The target is a DUF3572 domain-containing protein from Alphaproteobacteria.

Target sequence: MAKREPEPGLQDAETVGLAALAFLAEDAPRLGRFLALTGIGPDQLRSAADAPETLLAVLDHLLGDESLLLVFASTRGIRPETLVPAREALARTLGSETVHE

Starting nanobody, numbered sequentially along its chain: EVQLVESGGGTVQPGGSLRLSCEVSGTNFIIIIMGWDRQAPGKQRELVATIINVDRTKYADSVKGRFAISRDKDKNTVYLEMNNLKPEDTAVYYCDVLYINRGTGVLGDSWGQGTQVTVSS

Structure prediction before any mutation:
């Protein structure tokens, strides 16, 4: 029997990741805490804000903070459980890139 | 999608000071990074200063200790305070912004038209 709702593709995962980054950027304390915890600096954001590793870090930050995750999800009208498949899609992309040796 | 308006350029003597301003306007955007680049005649464009949020800054080595970038988050305005100016600081200075369009979720990157800074005796 065919499944009715496929897993999100990379494009959908990138969209969710950028929405999450925008959500953090709207609030200086939230963005500041994210940057401090991940060590992400200005160069990485300037050159690679939409890169899978950056967006994966954003989604992992939300998934590790349930109250923040619920605020994000309600603000964007997104079900919180859709973030795990999005995170997994980004992680698969990083696996492919690191195999190029 | 966004508009950048730069001001504050001009001519000063060595050792002088200038304050550049850039106002970012438009609808439905969230600013991630603001900054300043410059291009001197016959040279490549170079990063001068960037700011993330209101307190995470980075400067080119050639301007550290002399220039200060700051941001007024309420007005979407970024400033570059330039002190102890030297002839090698002569360039066109460009404001830049990295942002996300809230409606489309698309990442955008924009520059202004530039403002001339001339340091000469």
């Amino acid at each position: 029997m065919a499944k009715r709702e496929p897993e999100p593709g990379l494009q959908d995962a990138e969209t969710v990741g950028l929405a999450a980054l925008a959500f953090l950027a709207e609030d200086a304390p939230r963005l500041g805490r994210f940057l401090a915890l991940t060590g992400i600096g200005p160069d990485q954001l300037r050159s690679a804000a939409d890169a899978p590793e950056t967006l994966l870090a954003v989604l992992d930050h939300l998934l590790g903070d349930e109250s923040l995750l619920l605020v994000f999800a309600s603000t964007r009208g997104i079900r919180p459980e859709t973030l795990v498949p999005a995170r997994e899609a980004l992680a698969r992309t990083l696996g492919s890139e690191t195999v190029h040796e | 999608e966004v508009q950048l308006v730069e001001s504050g350029g001009g001519t000063v003597q060595p050792g002088g000071s200038l304050r550049l301003s850039c106002e970012v306007s438009g609808t439905n955007f969230i600013i991630i990074i603001m900054g300043w680049d410059r291009q001197a005649p016959g040279k490549q464009r170079e990063l001068v200063a960037t700011i993330i949020n209101v307190d995470r800054t980075k400067y080119a080595d050639s301007v550290k200790g002399r220039f200060a970038i700051s941001r007024d988050k309420d007005k979407n305005t970024v400033y570059l305070e330039m002190n102890n100016l030297k002839p090698e600081d002569t360039a066109v200075y460009y404001c830049d912004v990295l942002y996300i369009n809230r409606g489309t979720g698309v990442l955008g990157d924009s520059w202004g038209q530039g403002t001339q800074v001339t340091v000469s005796s």

All structures and binding changes here are computed predictions, untested by experiment.

## Round 1: I52L/G105D

Binder I52 contacts target L35, P42 and L45, while G105 grazes target L18. What happens when they become leucine and aspartate?

The pair is predicted to be strongly advantageous and becomes the baseline, the design that further mutations build on. L52 keeps only P42, but D105 meets target A19 and forms a salt bridge with target R76. That charge pair probably drives the gain, though neither mutation is tested alone.

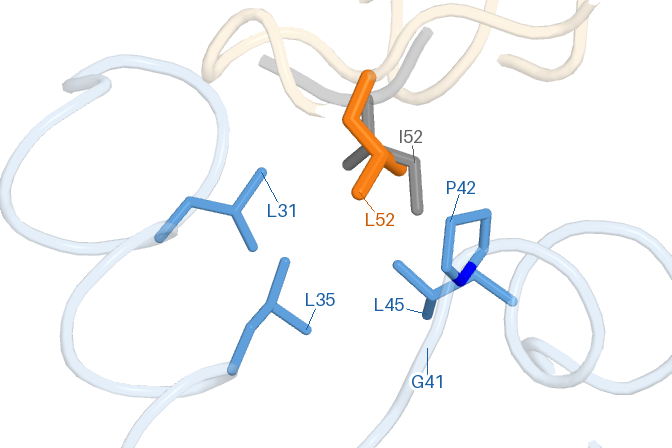
I52L beside target L35, P42 and L45, with the old side chain gray, the new one orange and target residues blue. Each close-up shows one of several predicted models, with close polar atoms joined by dashes; the text counts only contacts that most of the models share.

## Round 2: I33T/D105G

Binder I33 rests against target L45 and R46, and D105 engages target A19 and R76. How do smaller residues fare?

The calculation strongly disfavors them, and the baseline stands. No reliable complex emerges. Glycine cannot form the salt bridge and threonine offers less nonpolar surface, so either could be responsible.

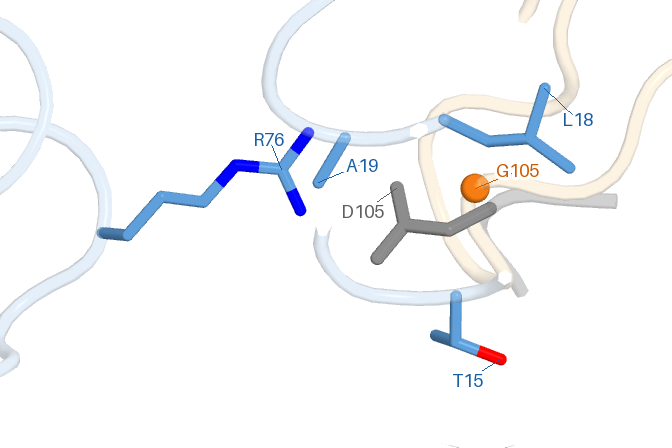
D105G, overlaid on the earlier pose, near target T15, A19 and R76.

## Round 3: R56N/I100H/D105M

Binder R56 touches target P42 and hydrogen-bonds to the target's I40 backbone. I100 covers target L18, L21 and A22, and D105 pairs with target R76. What follows from replacing all three?

The combination is predicted to be severely damaging and is dropped. N56 hardly reaches the target, H100 retains only A22, and M105 lies against target T15. Binder R102 also loses its salt bridge to target E26. Lost charge pairs and poorer hydrophobic coverage are plausible causes.

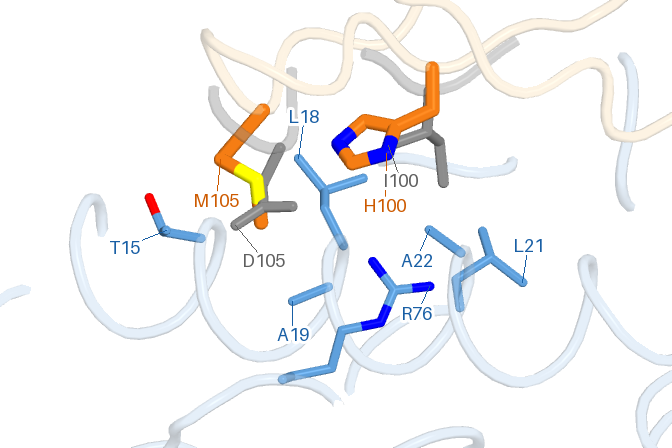
D105M and I100H with target T15, L18, L21, A22 and R76.

## Round 4: N53A/V54D

Binder N53 hydrogen-bonds to the backbone of target A25, and V54 sits against target A28, L31 and G32. Do alanine and aspartate suit this helix?

They are strongly favored by the calculation and join the baseline. A53 makes only faint contact, while D54 keeps valine's neighbors. Binder R56 trades its bond to target I40 for contact with target L35. These changes do not readily explain so large a gain.

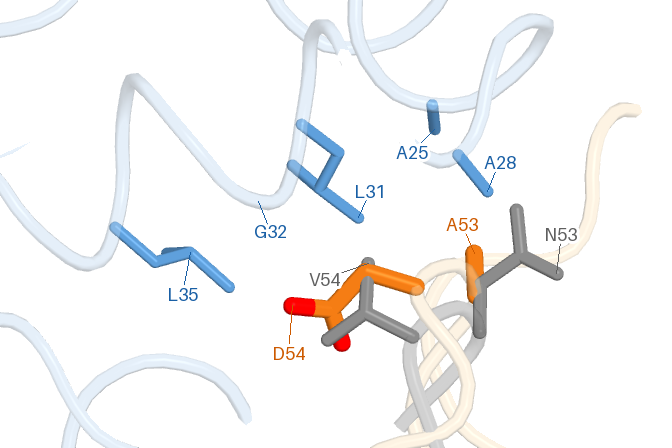
V54D and N53A against target A25, A28, L31 and G32.

## Round 5: I33M/K58Y

Binder I33 touches target L45 and R46, while K58 touches target P42 and forms a salt bridge with target D43. What do methionine and tyrosine change?

The pair is predicted to be tolerated, with no clear gain, so the baseline stays. M33 adds P42 to its contacts, and Y58 keeps P42 without the salt bridge. Either that bridge matters little or added contacts offset its loss.

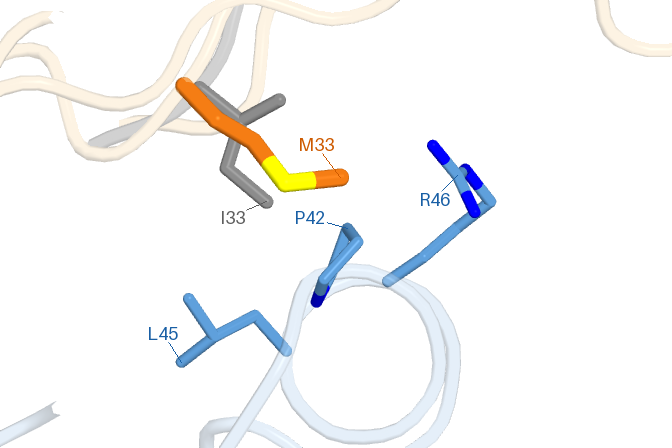
I33M beside target P42, L45 and R46.

## Round 6: I32L/I33M

Binder I32 only brushes target L21, A25 and L45, while I33 contacts target L45 and R46. What if both are reshaped?

The calculation is indifferent, and neither mutation is kept. L32 settles against L21, and M33 touches target P42 and R46. These positions seem to accept modest changes in hydrophobic shape.

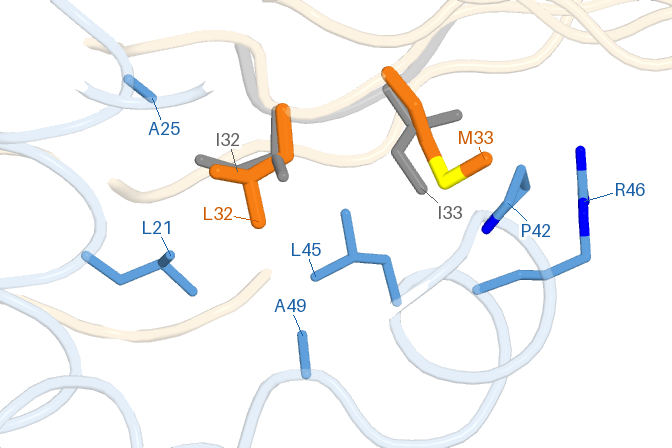
I33M and I32L among target L21, P42, L45 and R46.

## Round 7: D54A/D105L/L107Y

Binder D54 contacts target A28, L31 and G32; D105 meets target T15, A19 and R76; and L107 lies against target L18, A49 and D50. How does removing two charges and adding a ring turn out?

It is predicted to be highly damaging and is discarded. With no dependable model of the complex, the cause is uncertain. Leucine cannot pair with R76, and tyrosine may crowd its site.

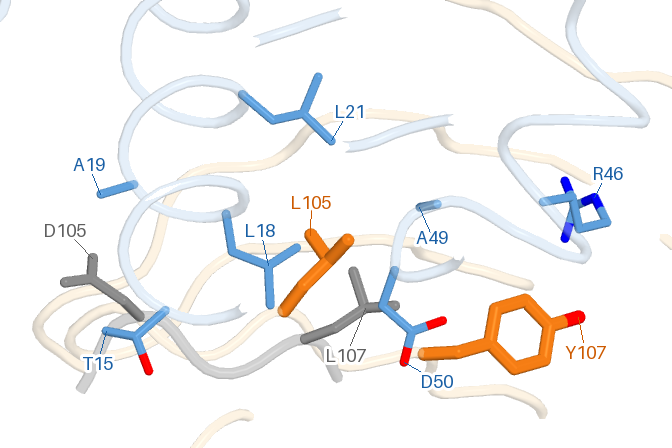
D105L and L107Y, overlaid on the earlier pose, near target T15, L18, A49 and D50.

## Round 8: I32L/I33M/G103E

The round 6 mutations return, at binder positions facing target L21, A25, L45 and R46. Does it matter if binder G103, which has no lasting target contact, also becomes glutamate?

The set is predicted to be tolerated and leaves the baseline unchanged. L32 touches L21, and M33 reaches target P42, L45 and R46. E103 finds no stable partner, which probably explains why its charge makes little difference.

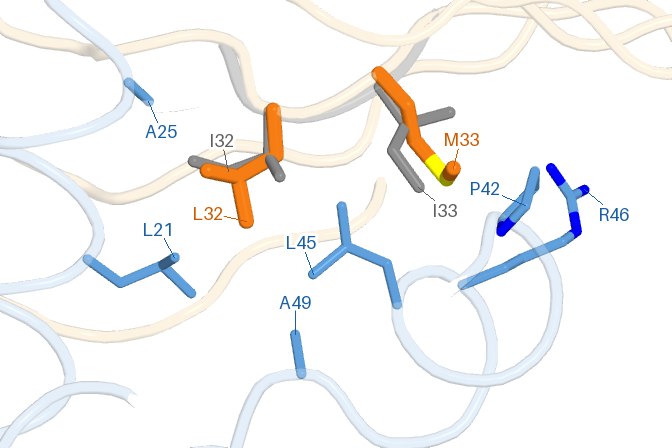
I33M and I32L facing target L21, P42, L45 and R46.

## Round 9: I100M/L107I

Binder I100 covers target L18, L21 and A22, and L107 contacts target L18, A49 and D50. Are similar hydrophobic residues interchangeable here?

This pair is disfavored by the calculation and is not kept. Both residues retain their partners, but binder D54 loses target A28 and L31, and binder R56 loses target L35. Altered shapes in the CDR3 loop may shift the binder enough to loosen CDR2.

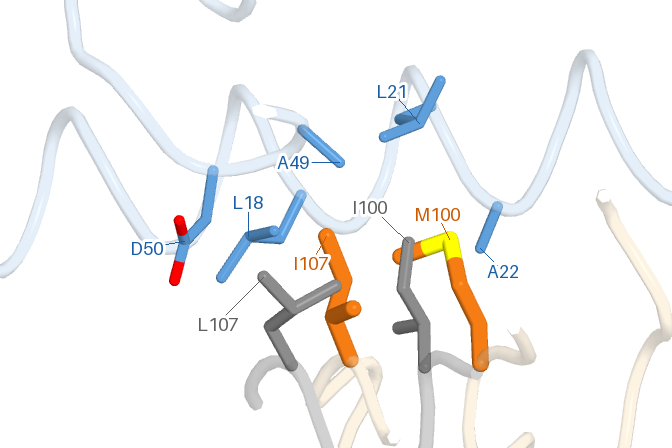
L107I and I100M with target L18, L21, A22, A49 and D50.

## Round 10: L52M/D54G

Binder L52 touches target P42, and D54 lies along target A28, L31 and G32. What comes of lengthening one side chain and removing the other?

The change is predicted to be very damaging, so the baseline holds. M52 gains target L35 as binder R56 loses it, and G54 merely skims A28. Glycine may cost both helix contact and loop rigidity, though its effect is not isolated.

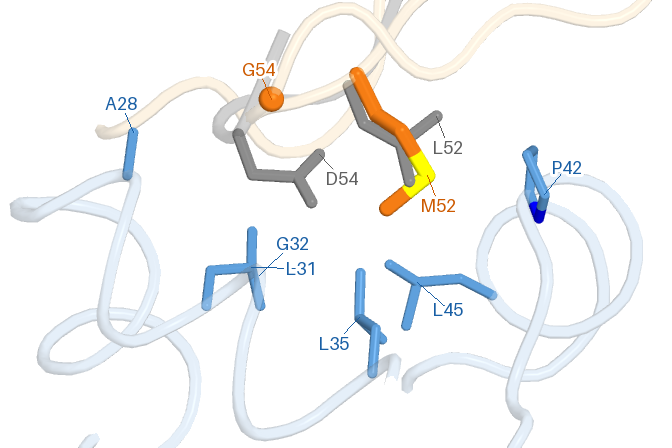
L52M and D54G near target A28, L31, G32, L35 and P42.

## Round 11: I32Y/L52F

Binder I32 sits loosely by target L21, A25 and L45, and L52 contacts target P42. Is there room for aromatic rings?

The calculation strongly disfavors the pair, which is set aside. The binder cannot be placed with confidence. One or both rings may be too bulky, since light contact need not mean an empty pocket.

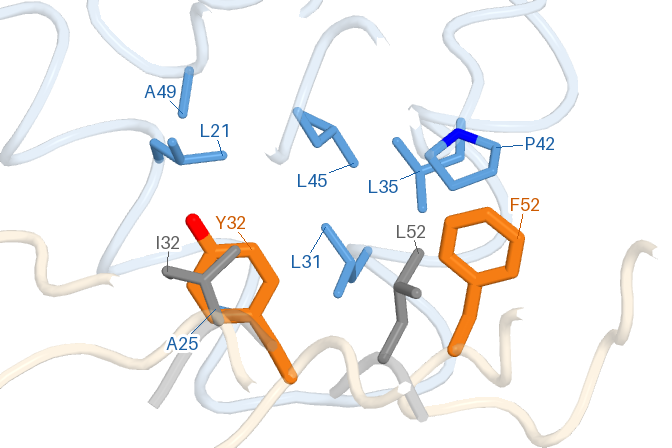
I32Y and L52F, overlaid on the earlier pose, among target L21, A25, L35, P42 and L45.

## Round 12: R102A/T104H/L107D

Binder R102 forms a salt bridge with target E26, T104 grazes target T15, and L107 contacts target L18, A49 and D50. How does this rewritten CDR3 perform?

It is predicted to be severely damaging and is rejected. No trustworthy structure is available, but chemistry suggests two costs: alanine cannot pair with E26, and aspartate would put a negative charge beside nonpolar L18 and acidic D50.

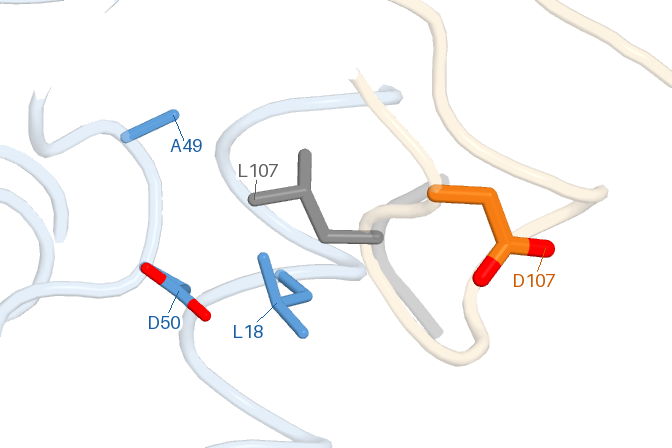
L107D beside target L18, A49 and D50.

## Round 13: T50I/D96P

Binder T50 hydrogen-bonds to target R46, and binder D96 forms a salt bridge with it. Can nonpolar residues take their places?

The swap is disfavored by the calculation, and the baseline remains. I50 touches target P42 and R46, while P96 scarcely reaches the arginine. Nonpolar contact probably fails to replace its polar partners, and proline may also strain the binder's backbone.

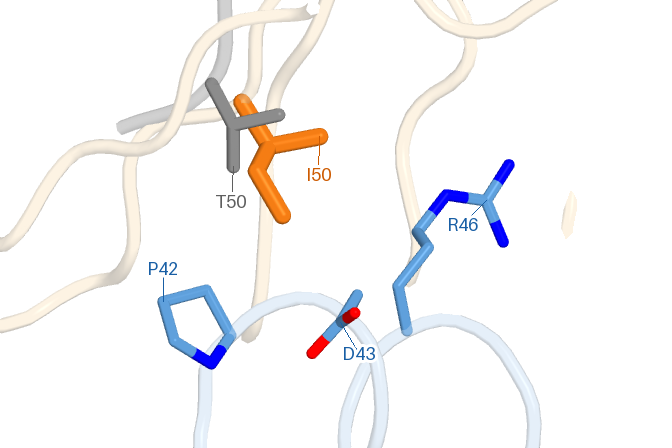
T50I with target P42, D43 and R46.

## Round 14: I30V/L52I/K58Y

Binder I30 contacts target A22, A25 and E26. L52 and K58 both touch target P42, and K58 pairs with target D43. What results from mutating all three?

The combination is predicted to be advantageous and becomes the baseline. V30 keeps the same partners, Y58 keeps P42, and the restored I52 regains target L35 and L45. Binder R56 adds a hydrogen bond to the backbone of target G32. Isoleucine's broader contact is a plausible contributor, though the three effects cannot be separated.

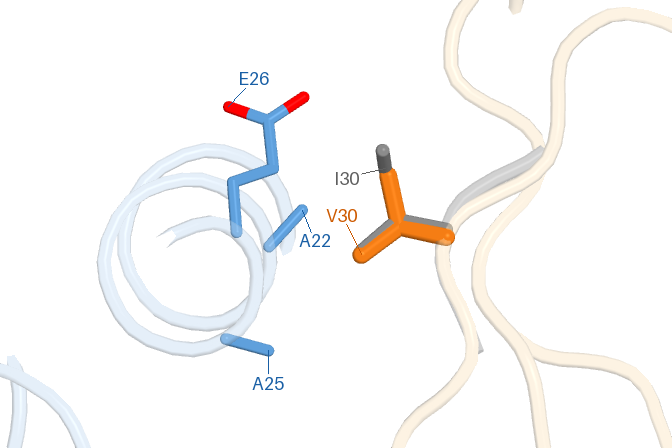
I30V against target A22, A25 and E26.

## Round 15: A53S/D96E/I100L

Binder A53 lightly touches target A25, A28 and L31, D96 pairs with target R46, and I100 covers target L18, L21 and A22. What do three conservative mutations do?

They are strongly disfavored by the calculation and are dropped. Each keeps its partners, including the salt bridge, although binder L107 loses L18. The contacts do not explain so large a penalty; precise side-chain geometry may matter.

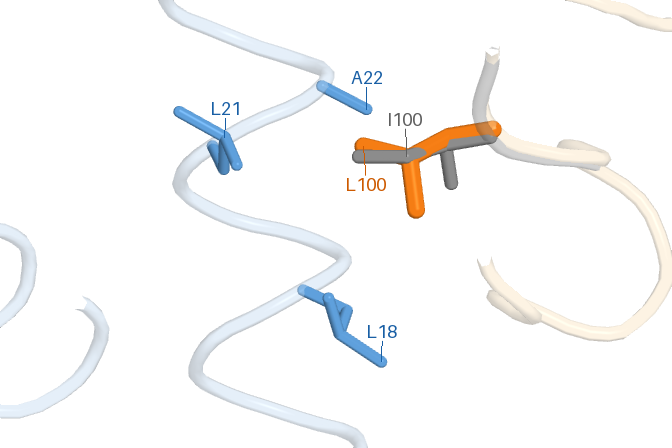
I100L beside target L18, L21 and A22.

## Round 16: Y58N/R102W

Binder Y58 rests on target P42, and R102 pairs with target E26. How do asparagine and tryptophan compare?

Together they are predicted to be highly damaging, and neither is retained. N58 makes only marginal contact with P42. W102 hydrogen-bonds to E26 and touches target R76, but a neutral ring may be a poor substitute for a charge pair. Binder T50 also loses its hydrogen bond to target R46.

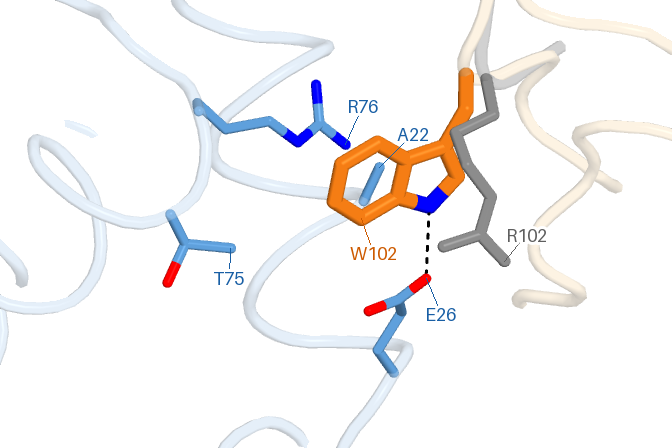
R102W near target A22, E26, T75 and R76.

## Round 17: L98H/D105L/L107P

Binder L98 skims target L45, R46 and A49; D105 engages target T15, A19 and R76; and L107 contacts target L18, A49 and D50. What is the effect of replacing them?

The calculation strongly disfavors this set, leaving the baseline in place. H98 gains a hydrogen bond to the R46 backbone, but L105 touches only L18 and P107 only D50. The lost R76 salt bridge and reduced hydrophobic contact probably outweigh the new bond.

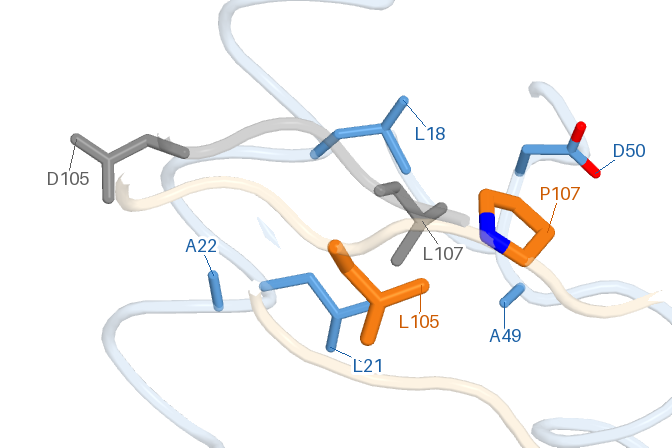
D105L and L107P near target L18, A49 and D50, with the old binder overlaid on the new pose.

## Round 18: D55V/I100Y

Binder D55 just reaches target A28, and I100 covers target L18, L21 and A22. How do valine and tyrosine fit?

The pair is predicted to be very damaging and is discarded. V55 has no persistent contact. Y100 reaches target A19 and hydrogen-bonds to target R76, but leaves L21. Binder T50 loses its bond to target R46, and D54 loses target L31 and G32, suggesting that the ring displaces the binder.

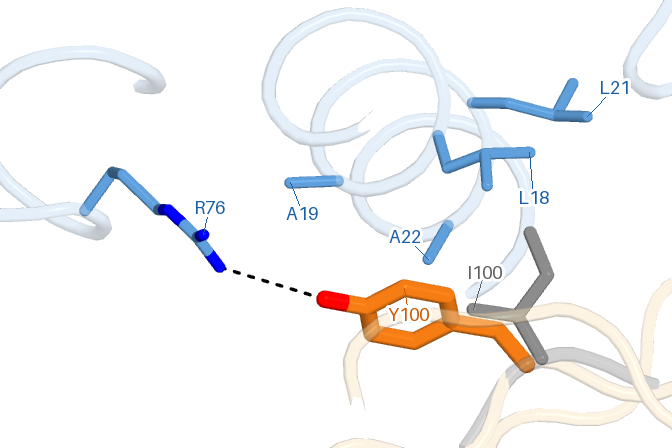
I100Y among target L18, A19, L21, A22 and R76.

## What the predictions favor

The best design comes from round 14. It carries I30V/N53A/V54D/K58Y/G105D and is strongly favored by the calculation over the start, with a confidently modelled interface.

Final sequence: EVQLVESGGGTVQPGGSLRLSCEVSGTNFVIIIMGWDRQAPGKQRELVATIIADDRTYYADSVKGRFAISRDKDKNTVYLEMNNLKPEDTAVYYCDVLYINRGTDVLGDSWGQGTQVTVSS

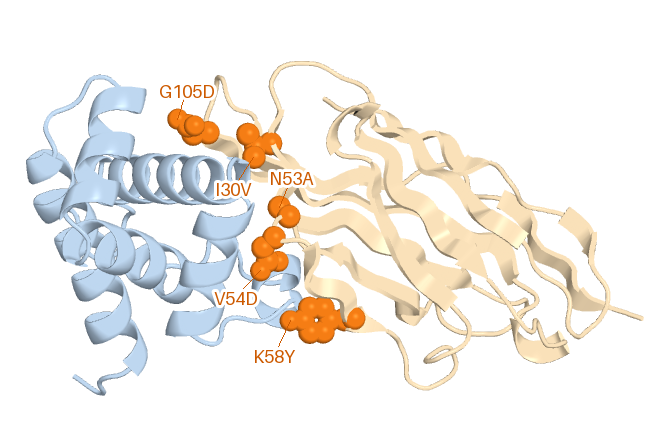
The final complex, with the target pale blue, the binder pale orange and side chains that differ from the start as orange spheres.

The predictions favor complementary partners for three charged target residues: binder D105 for R76, binder R102 for E26, and binder D96 with T50 for R46. The salt bridge to target D43 appears dispensable when binder Y58 maintains contact with target P42.

On the target's nonpolar helical surfaces, they favor medium-sized aliphatic side chains: binder I100 on target L18, L21 and A22, L107 on target L18 and A49, and I52 on target L35, P42 and L45. Binder positions 30, 32 and 33 appear to allow modest hydrophobic variation, and binder A53 with D54 is the preferred pairing beside target A28, L31 and G32.

The calculations argue against removing the three charge pairs, shrinking binder position 54, adding rings at 32, 52 or 100, or replacing I100 or L107 even conservatively. Because every round combines mutations, these preferences for individual positions remain inferences.